Editing a nanobody against a YchJ-like protein

The starting design is a nanobody modelled with all three of its CDR loops against the target, a YchJ-like middle NTF2-like domain-containing protein from Gammaproteobacteria. Residues are numbered sequentially along each chain, with no antibody numbering scheme.

Target: MLCFCKSGESFSNCCEALLSGKTQADTCEQLMRSRYSAFAVGNAAYLLTTSSTNLAKTLTEQELIETCDTFSFVHLDVLNHQQDTVEFIAHLLLGDQHHQIHERSHFIKQSGNWKYDTGQLSDTPIIKLSRNDACPCQSGKKFKKCHSV

Starting nanobody: QVQLQQSGGGLVQAGGSLRLSCAASGRSFILSRIGWFRQAPGKEREFVGGIFWPAGRTTYADSVRGRFTISRDDAKATVYLQMNSLKPEDTAVYYCATPEGFGFGVKGLNADIWGQGTQVTVSS

Folding the sequences together gives this model.
């Protein structure tokens, strides 16, 4: 199956290897994509271990599980990346509400491994979807035939 | 950018009640965990309670459990701290705060965005 992060690669050849610990992220973009996939599959432990020490002090695994369970993560657009930053839009559903996370994320290395540290959020609208709207997952289906509850 | 504007507070007799407000502007609250913190004179800032906005789930420090209640108003993008049965030891400056990024809890002192603070004074 294709990777949740929308890289166009298979999950097994993309984020699954990172989530399982078989490989380590070489770039902050790879880490960011793997963290998106972790949210999509509910892998809260991976989200905690890939957080910087300072960020991890403010998190519990239970709170991450709650976040993963509350939203459907349906699409990801990576807009820009540099050596230690990634700008993206993640598309989320909460019932019939389409939310977008537009974030410029900052990453650091700790003991040779990339970690997510902080991010700057841009304002995005909340869109209430009608049944005949195109689904934000970009499958080409109407919402009612795709992610409608 | 996110900004947190606080209101409420003041002087109240022991046993009384106050409600604090924390209005957010500049982004969606769907990913926000918003926490309340307080700092008494000469003491370190401490966690009071928090809310995970999307689910409405609240948590509280043991010292305030059963007396304080956090709620939200989606239309006003506002979180409230209802403080009942106030004690002199509740006297402090109260802050609301939220982290940047997504997937964060609001516990701890590493919140990135802070309201301006609201004085609460409880007289005996």
């Amino acid at each position: 199956m294709l990777c949740f992060c929308k890289s166009g690669e298979s999950f097994s050849n993309c984020c699954e290897a990172l989530l399982s610990g078989k490989t380590q992220a070489d770039t902050c973009e790879q880490l960011m994509r793997s963290r998106y996939s972790a949210f999509a599959v509910g892998n809260a432990a991976y989200l905690l271990t890939t957080s910087s020490t300072n960020l991890a002090k403010t998190l519990t695994e239970q709170e991450l599980i709650e976040t993963c369970d509350t939203f459907s993560f349906v699409h990801l657009d990576v807009l820009n990346h540099q050596q230690d930053t990634v700008e993206f839009i993640a598309h989320l559903l909460l019932g019939d509400q389409h939310h977008q996370i537009h974030e410029r994320s900052h990453f650091i290395k700790q003991s040779g491994n990339w970690k997510y540290d902080t991010g700057q959020l841009s304002d995005t609208p909340i869109i209430k979807l009608s049944r005949n709207d195109a689904c934000p997952c970009q499958s080409g289906k109407k919402f009612k035939k795709c992610h409608s509850v | 950018q996110v900004q947190l504007q606080q209101s409420g507070g003041g002087l109240v007799q022991a046993g009384g009640s106050l409600r604090l407000s924390c209005a957010a502007s500049g982004r969606s609250f769907i990913l926000s965990r918003i926490g309340w913190f307080r700092q008494a004179p000469g003491k370190e800032r401490e966690f009071v309670g928090g809310i995970f906005w999307p689910a409405g789930r609240t948590t509280y420090a043991d010292s305030v459990r059963g007396r304080f209640t956090i709620s939200r108003d989606d239309a006003k993008a506002t979180v409230y701290l209802q403080m009942n049965s106030l004690k002199p030891e509740d006297t402090a400056v109260y802050y609301c705060a939220t982290p940047e990024g997504f997937g964060f809890g609001v516990k701890g002192l590493n919140a990135d965005i802070w309201g301006q603070g609201t004085q609460v004074t409880v007289s005996s």

CDR1 reaches the target's F71, H99, I101, L121 and D123, and its R33 joins CDR2 along the helix carrying E63, E66, T67 and T70. CDR3 lays F102 against the target's F39 and I101, and F104 against L55, L59 and Y116.

Every structure and effect here is computed, the effects from how a model rates the predicted interface, and nothing is measured. Each mutant is built on and compared with the best design so far, called the reference. Edits always name nanobody residues.

Q: What does G26->L/R27->H/G105->P do? R27 rests on the target's L121 and hydrogen bonds through its backbone to D123. G26 only grazes D123, and G105 grazes T58, L59 and E63.

A: Predicted binding is reduced, and the model cannot place the nanobody with confidence. Replacing two glycines, one with rigid proline, may restrict the loops, but the edits cannot be judged separately.

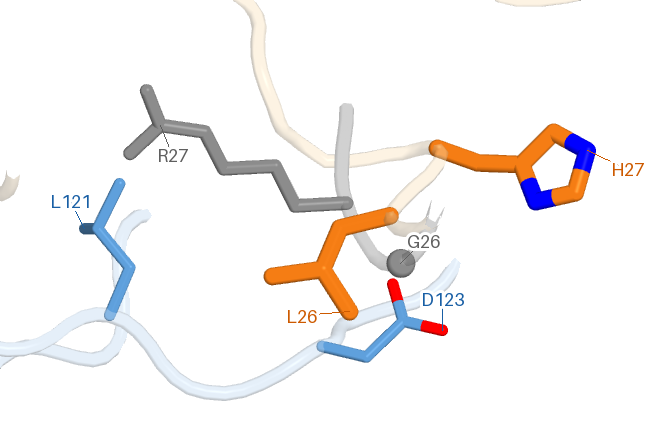
R27->H and G26->L near the target's L121 and D123, with old side chains in gray, new ones in orange and target residues in blue. Dashes in these pictures mark polar contacts in a single prediction; the description keeps to bonds found in a majority of the models.

Q: How does I30->L/G105->S fare? I30 lies against the target's H99, while G105 sits lightly by T58, L59 and E63.

A: The pair is predicted to be deleterious. With no reliable pose to inspect, it is unclear whether the shifted branch of leucine or the added serine side chain is responsible.

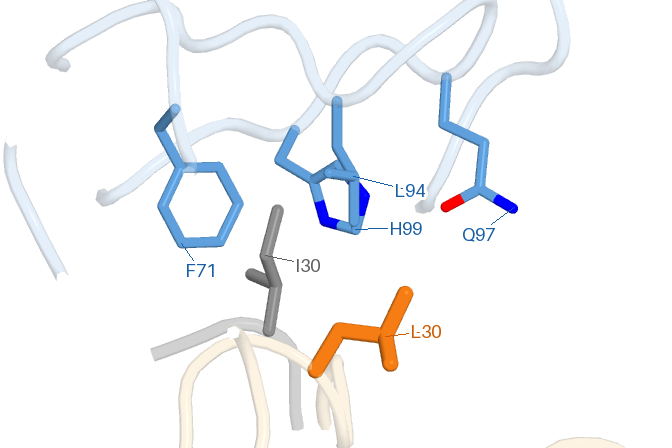
I30->L with the target's F71, L94, Q97 and H99.

Q: What about R33->Y alone? The arginine leans on the target's E63, hydrogen bonds to that residue's backbone and to T67, and forms a salt bridge with E66.

A: This mutant is predicted to bind more weakly, and its placement is uncertain. Arginine offers a positive charge and several hydrogen bond donors to an acidic helix face, which a neutral ring probably cannot replace.

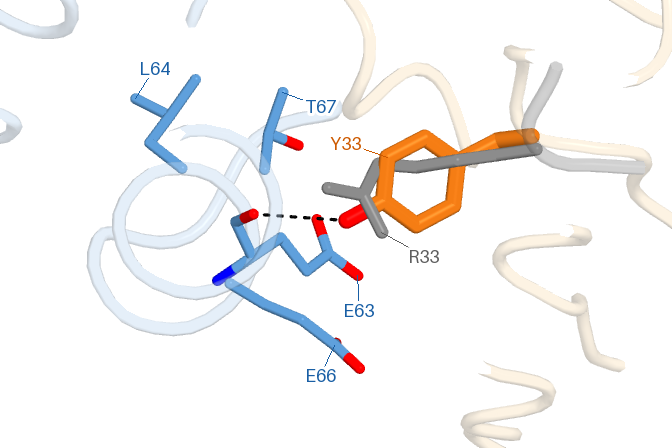
R33->Y beside the target's E63, L64, E66 and T67.

Q: What follows from F102->I/G105->N? F102 nestles against the target's F39 and I101, with a backbone hydrogen bond to E103. G105 makes only glancing contact around T58.

A: The predicted effect is negative, and no dependable pose emerges. Isoleucine keeps the hydrophobic character but may fit less well than a flat ring, though the lost glycine could matter as much.

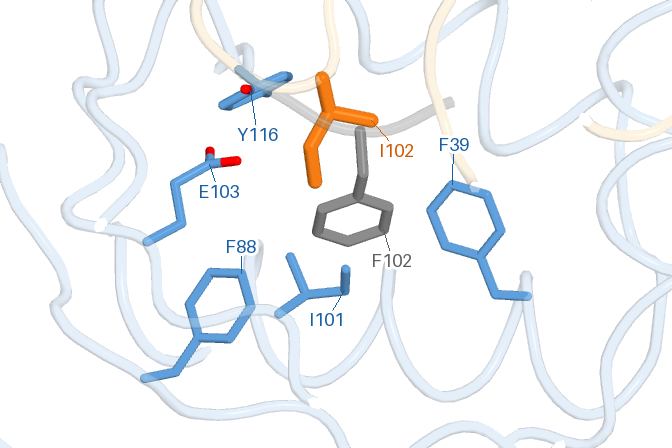
F102->I among the target's F39, F88, I101, E103 and Y116.

Q: What happens with N110->Q? This CDR3 asparagine hydrogen bonds to the backbone of the target's N54 and touches T58.

A: The edit is predicted to be harmful, leaving the model unsure where the nanobody sits. Glutamine carries the same amide one carbon farther out, so the extra reach may spoil the geometry in this version of the loop.

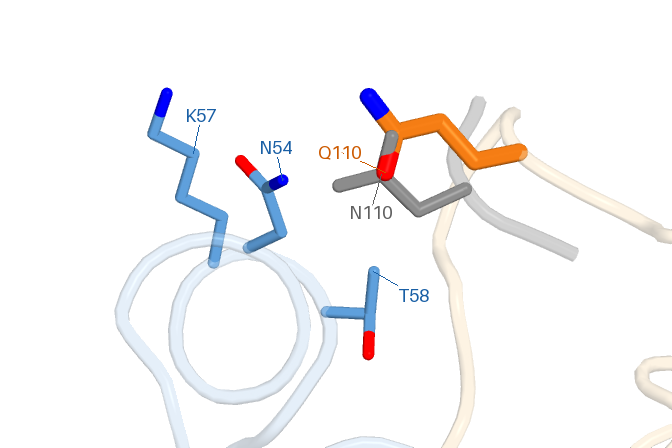
N110->Q near the target's N54, K57 and T58.

Q: How does the target take F52->Y/G105->N? F52, in CDR2, lies across the target's E66, T67 and T70, and G105 skims T58, L59 and E63.

A: Predicted binding is greatly reduced, with no trustworthy pose. A hydroxyl pressed against the helix could be hard to accommodate, but the edit at 105 prevents a verdict on tyrosine alone.

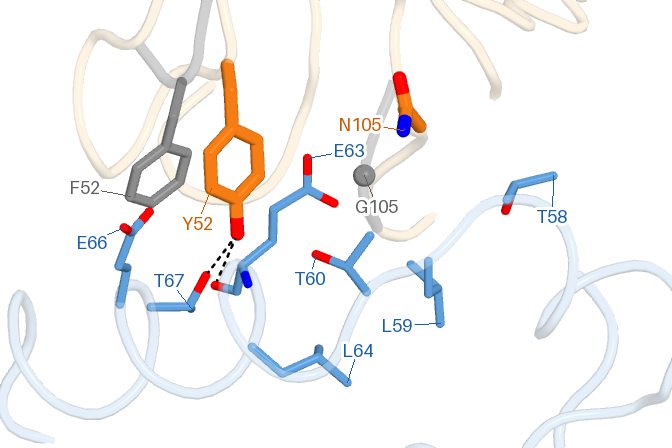
F52->Y and G105->N along the target's T58, L59, E63, E66 and T67.

Q: What comes of S28->H/I30->S/F52->N? S28 has no consistent partner, I30 touches the target's H99, and F52 covers E66, T67 and T70.

A: The mutant is predicted to bind far more weakly, and the model settles on no convincing arrangement. Trading two hydrophobic contact residues for smaller polar ones plausibly removes useful packing, while the histidine's role is unknown.

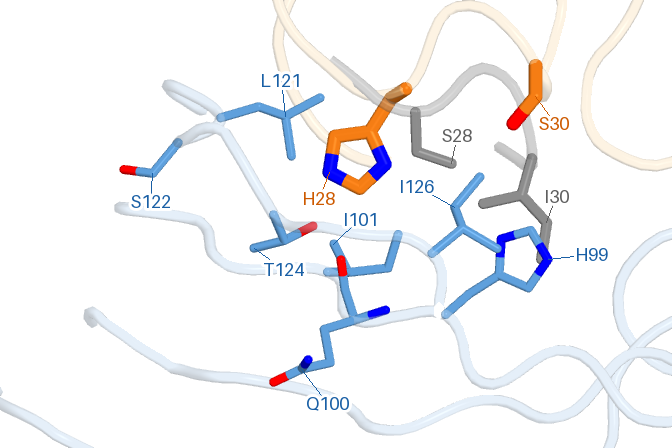
S28->H and I30->S with the target's H99, I101, L121, S122 and I126.

Q: And R33->F? The arginine it replaces is the one engaging the target's E63, E66 and T67.

A: This is predicted to be strongly deleterious, again without a reliable pose. Phenylalanine has neither a charge nor a side-chain hydrogen bond donor. Together with the tyrosine result, that suggests the site needs arginine's polar chemistry and gains little from aromatic bulk.

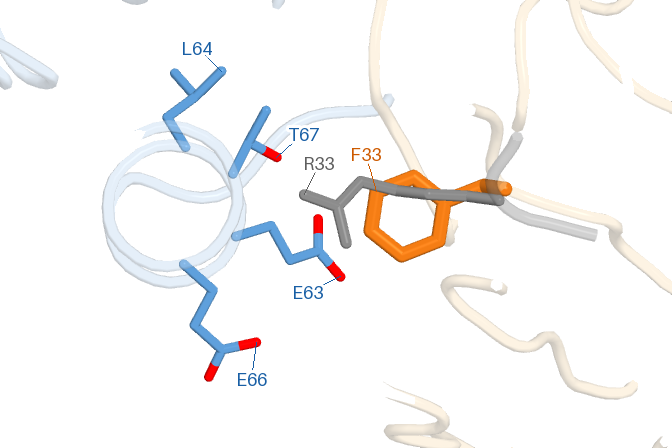
R33->F beside the target's E63, L64, E66 and T67.

Q: What does A55->T do? This CDR2 alanine only brushes the target's E66 and T70.

A: Predicted binding is greatly improved, and the mutant becomes the reference. T55 still just brushes the same residues, and the nanobody's F52 loses its contact with T67, so the contacts do not explain the gain. The branched side chain might steady the CDR2 turn, but that is a guess.

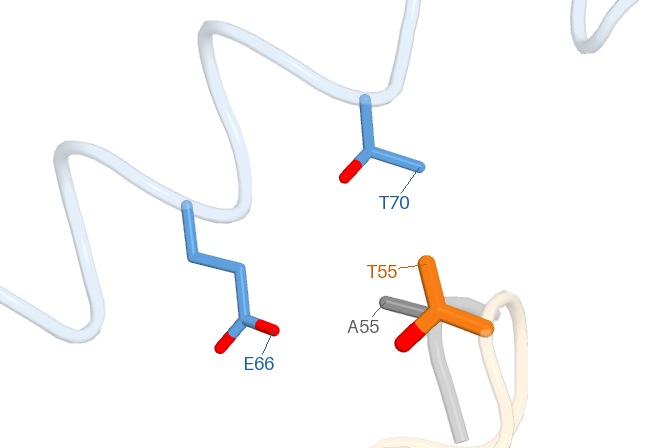
A55->T next to the target's E66 and T70.

Q: How about S28->N/F104->G? In the new reference, S28 rests on the target's L121 and F104 on F39.

A: The pair is predicted to be beneficial and is carried forward. N28 keeps the L121 contact and adds a hydrogen bond to D123, while G104 only skims L59. The nanobody's V106 gains a backbone-to-backbone hydrogen bond with the target's T58, and its E100 comes off G119. Glycine may let CDR3 settle against the helix, though the new amide at 28 could equally account for the gain.

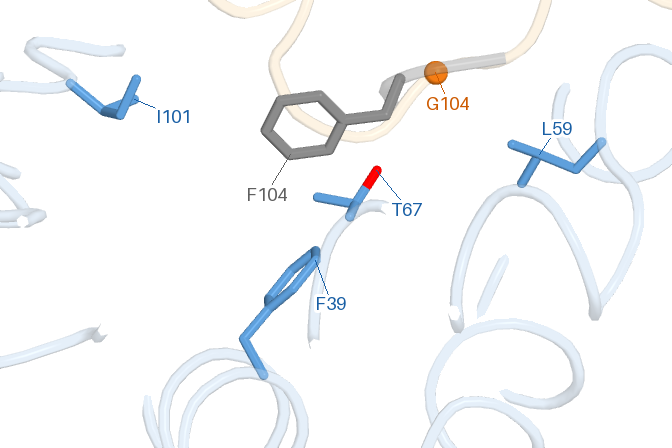
F104->G with the target's F39, L59, T67 and I101.

Q: What is the effect of G108->N? The glycine lies close to the target's K57 and T58, hardly touching them.

A: Predicted binding is essentially unchanged, and the reference stays. N108 hydrogen bonds to the backbone of K57, but the bond between the nanobody's V106 and the target's T58 disappears. One bond seems simply to replace another.

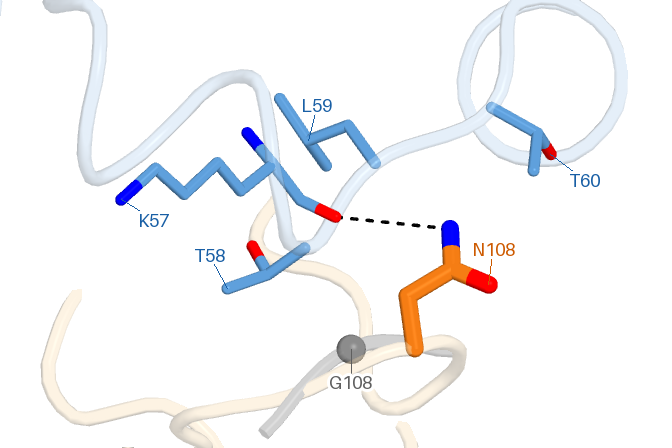
G108->N near the target's K57, T58, L59 and T60.

Q: What about N28->Q/F52->N/F102->W? N28 engages the target's L121 and D123, and F52 lies on E66 and T70. F102 now sits in a largely hydrophobic pocket formed by F39, T67, F71, F73, L92 and I101.

A: The predicted effect is strongly negative. Q28 retains only a faint contact with D123, and N52 one with T67. W102 stays in the pocket, reaching L121 but leaving F71. The nanobody's R33 also loses its bonds to E63's backbone and to E66, and L31 comes off I101. Lost ring packing at 52 or a bulkier ring at 102 may shift the whole interface, and a few new contacts elsewhere do not compensate.

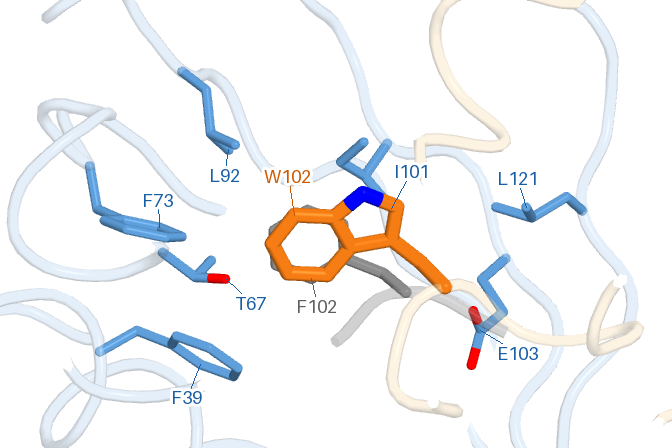
F102->W among the target's F39, T67, F73, L92, I101, E103 and L121.

Q: How does E100->D/K107->R/A111->L fare? E100 grazes the target's strand from G119 to L121. K107 pairs its backbone with that of T58 and touches T60, and A111 has no regular partner.

A: This mutant is predicted to bind more tightly and becomes the reference. D100 fits against G119 and Q120 and hydrogen bonds to the backbone of L121. R107 keeps the backbone pairing, lies along T58, T60 and E63, and forms a salt bridge with E63. L111 makes no lasting contact.

Elsewhere, the nanobody's T55 gains a hydrogen bond to the target's E66, and G105 one to T58, while the N28 bond to D123 and an R33 salt bridge with E63 are among the losses. The shorter acid may suit the strand, and arginine the acidic helix, but no single edit can claim the gain.

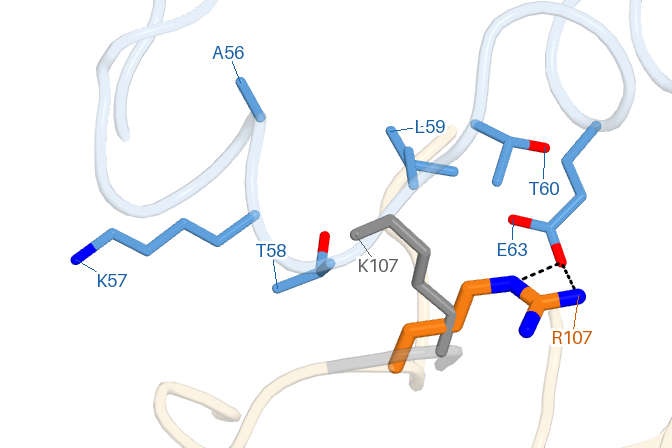
K107->R alongside the target's K57, T58, T60 and E63.

Q: What does R107->S do? The arginine has its backbone paired with the target's T58, runs past T60 and forms a salt bridge with E63.

A: The edit is predicted to be neutral, so R107 is retained. Serine keeps the backbone pairing and hydrogen bonds to E63, while the nanobody's R33 regains its salt bridge with that glutamate. Some CDR2 contacts slip, including the T55 bond to E66. The charge at 107 appears dispensable, perhaps because R33 can cover for it.

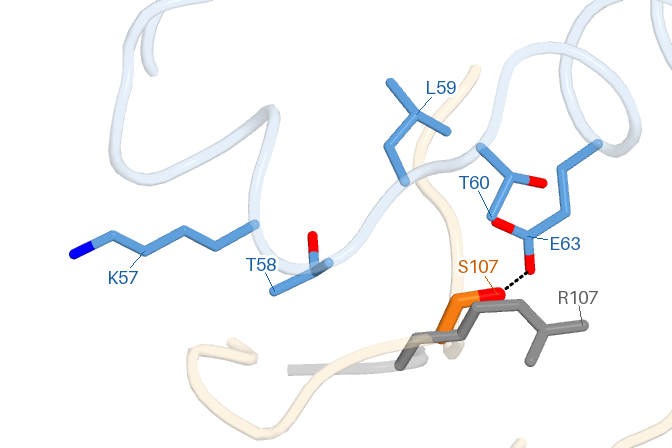
R107->S alongside the target's K57, T58, T60 and E63.

Q: What happens with R57->W/G103->S/G105->L? R57 lies against the target's E66 and forms a salt bridge with it. G103 skims L59 and L64, and the backbone of G105 hydrogen bonds to T58.

A: The combination is predicted to be very harmful, and the model finds no credible pose. Tryptophan cannot make the salt bridge, and side chains at the two glycines may crowd CDR3. Either could explain the drop.

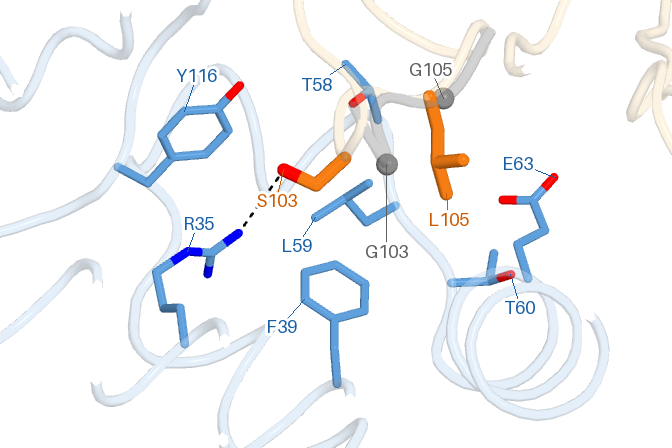
G105->L and G103->S with the target's F39, T58, L59, E63 and Y116.

Q: What follows from N28->P/L31->A/F102->A? N28 touches the target's L121 and now hydrogen bonds to the backbone of S122. L31 covers F71, H99 and I101, and F102 occupies the hydrophobic pocket.

A: Predicted binding is reduced. P28 just grazes D123, and A31 holds only F71. A102 keeps the backbone bond to E103 and touches I101 and L121, but leaves the rest of the pocket. The nanobody's R27 also loses its bond to D123. Lost hydrophobic packing is a likely cause, and proline may disturb CDR1 as well.

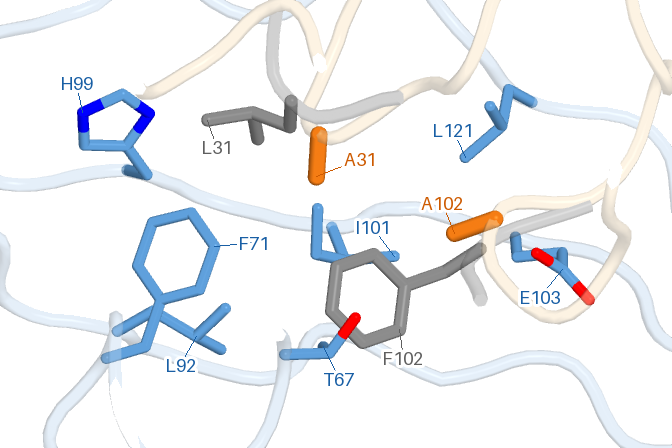
F102->A and L31->A with the target's F71, L92, H99, I101, E103 and L121.

Q: How about R27->D/G103->N? R27 hydrogen bonds through its backbone to the target's D123, and G103 sits lightly by L59 and L64.

A: The pair is predicted to be deleterious. D27 loses the bond and only brushes the loop from D123 to I126. N103 reaches the target's F39, and the nanobody's G101 gains a backbone bond with G119. Placing an acid beside D123 may be repulsive, or the amide may sit poorly by F39.

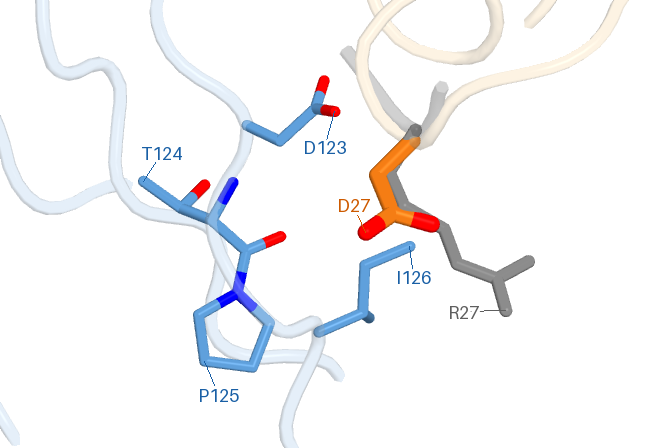
R27->D beside the target's D123, T124, P125 and I126.

The best design overall carries S28->N/A55->T/E100->D/F104->G/K107->R/A111->L. It is predicted to bind far more tightly than the starting nanobody, and its interface is modelled with confidence.

Final nanobody: QVQLQQSGGGLVQAGGSLRLSCAASGRNFILSRIGWFRQAPGKEREFVGGIFWPTGRTTYADSVRGRFTISRDDAKATVYLQMNSLKPEDTAVYYCATPDGFGGGVRGLNLDIWGQGTQVTVSS

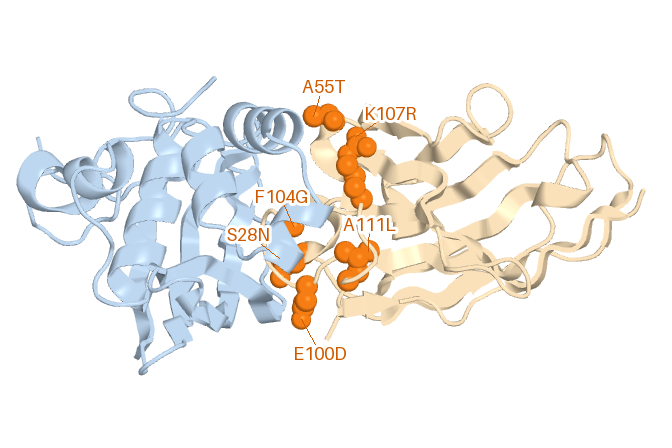
The whole final complex, with the target in pale blue, the nanobody in pale orange and side chains that differ from the start as orange spheres.

What does this target want from a binder? The predictions favor hydrophobic side chains at the center: phenylalanine at 102 in the pocket around the target's F39, F73, L92 and I101, with L31 and I30 beside it near H99. On the acidic helix they favor arginine at 33 facing E63, E66 and T67, supported by the ring of F52 and the charge of R57. Threonine at 55 gives the clearest predicted gain from a single edit, although its cause is unexplained.

At the edges, the favored design uses short polar side chains, N28 and D100, to bond with the target's backbone at S122 and L121, and keeps R27 by D123. A glycine-rich CDR3 lets the backbone from 105 to 107 meet the target's T58. Position 107 accepts arginine or serine, and 108 glycine or asparagine.

The predictions argue most directly against aromatic rings at 33 and, in the starting loop, against glutamine at 110. They also discourage replacing F52, F102, G103 or G105, shrinking I30 or L31, and putting an acid at 27, though that evidence comes only from mutants with several edits.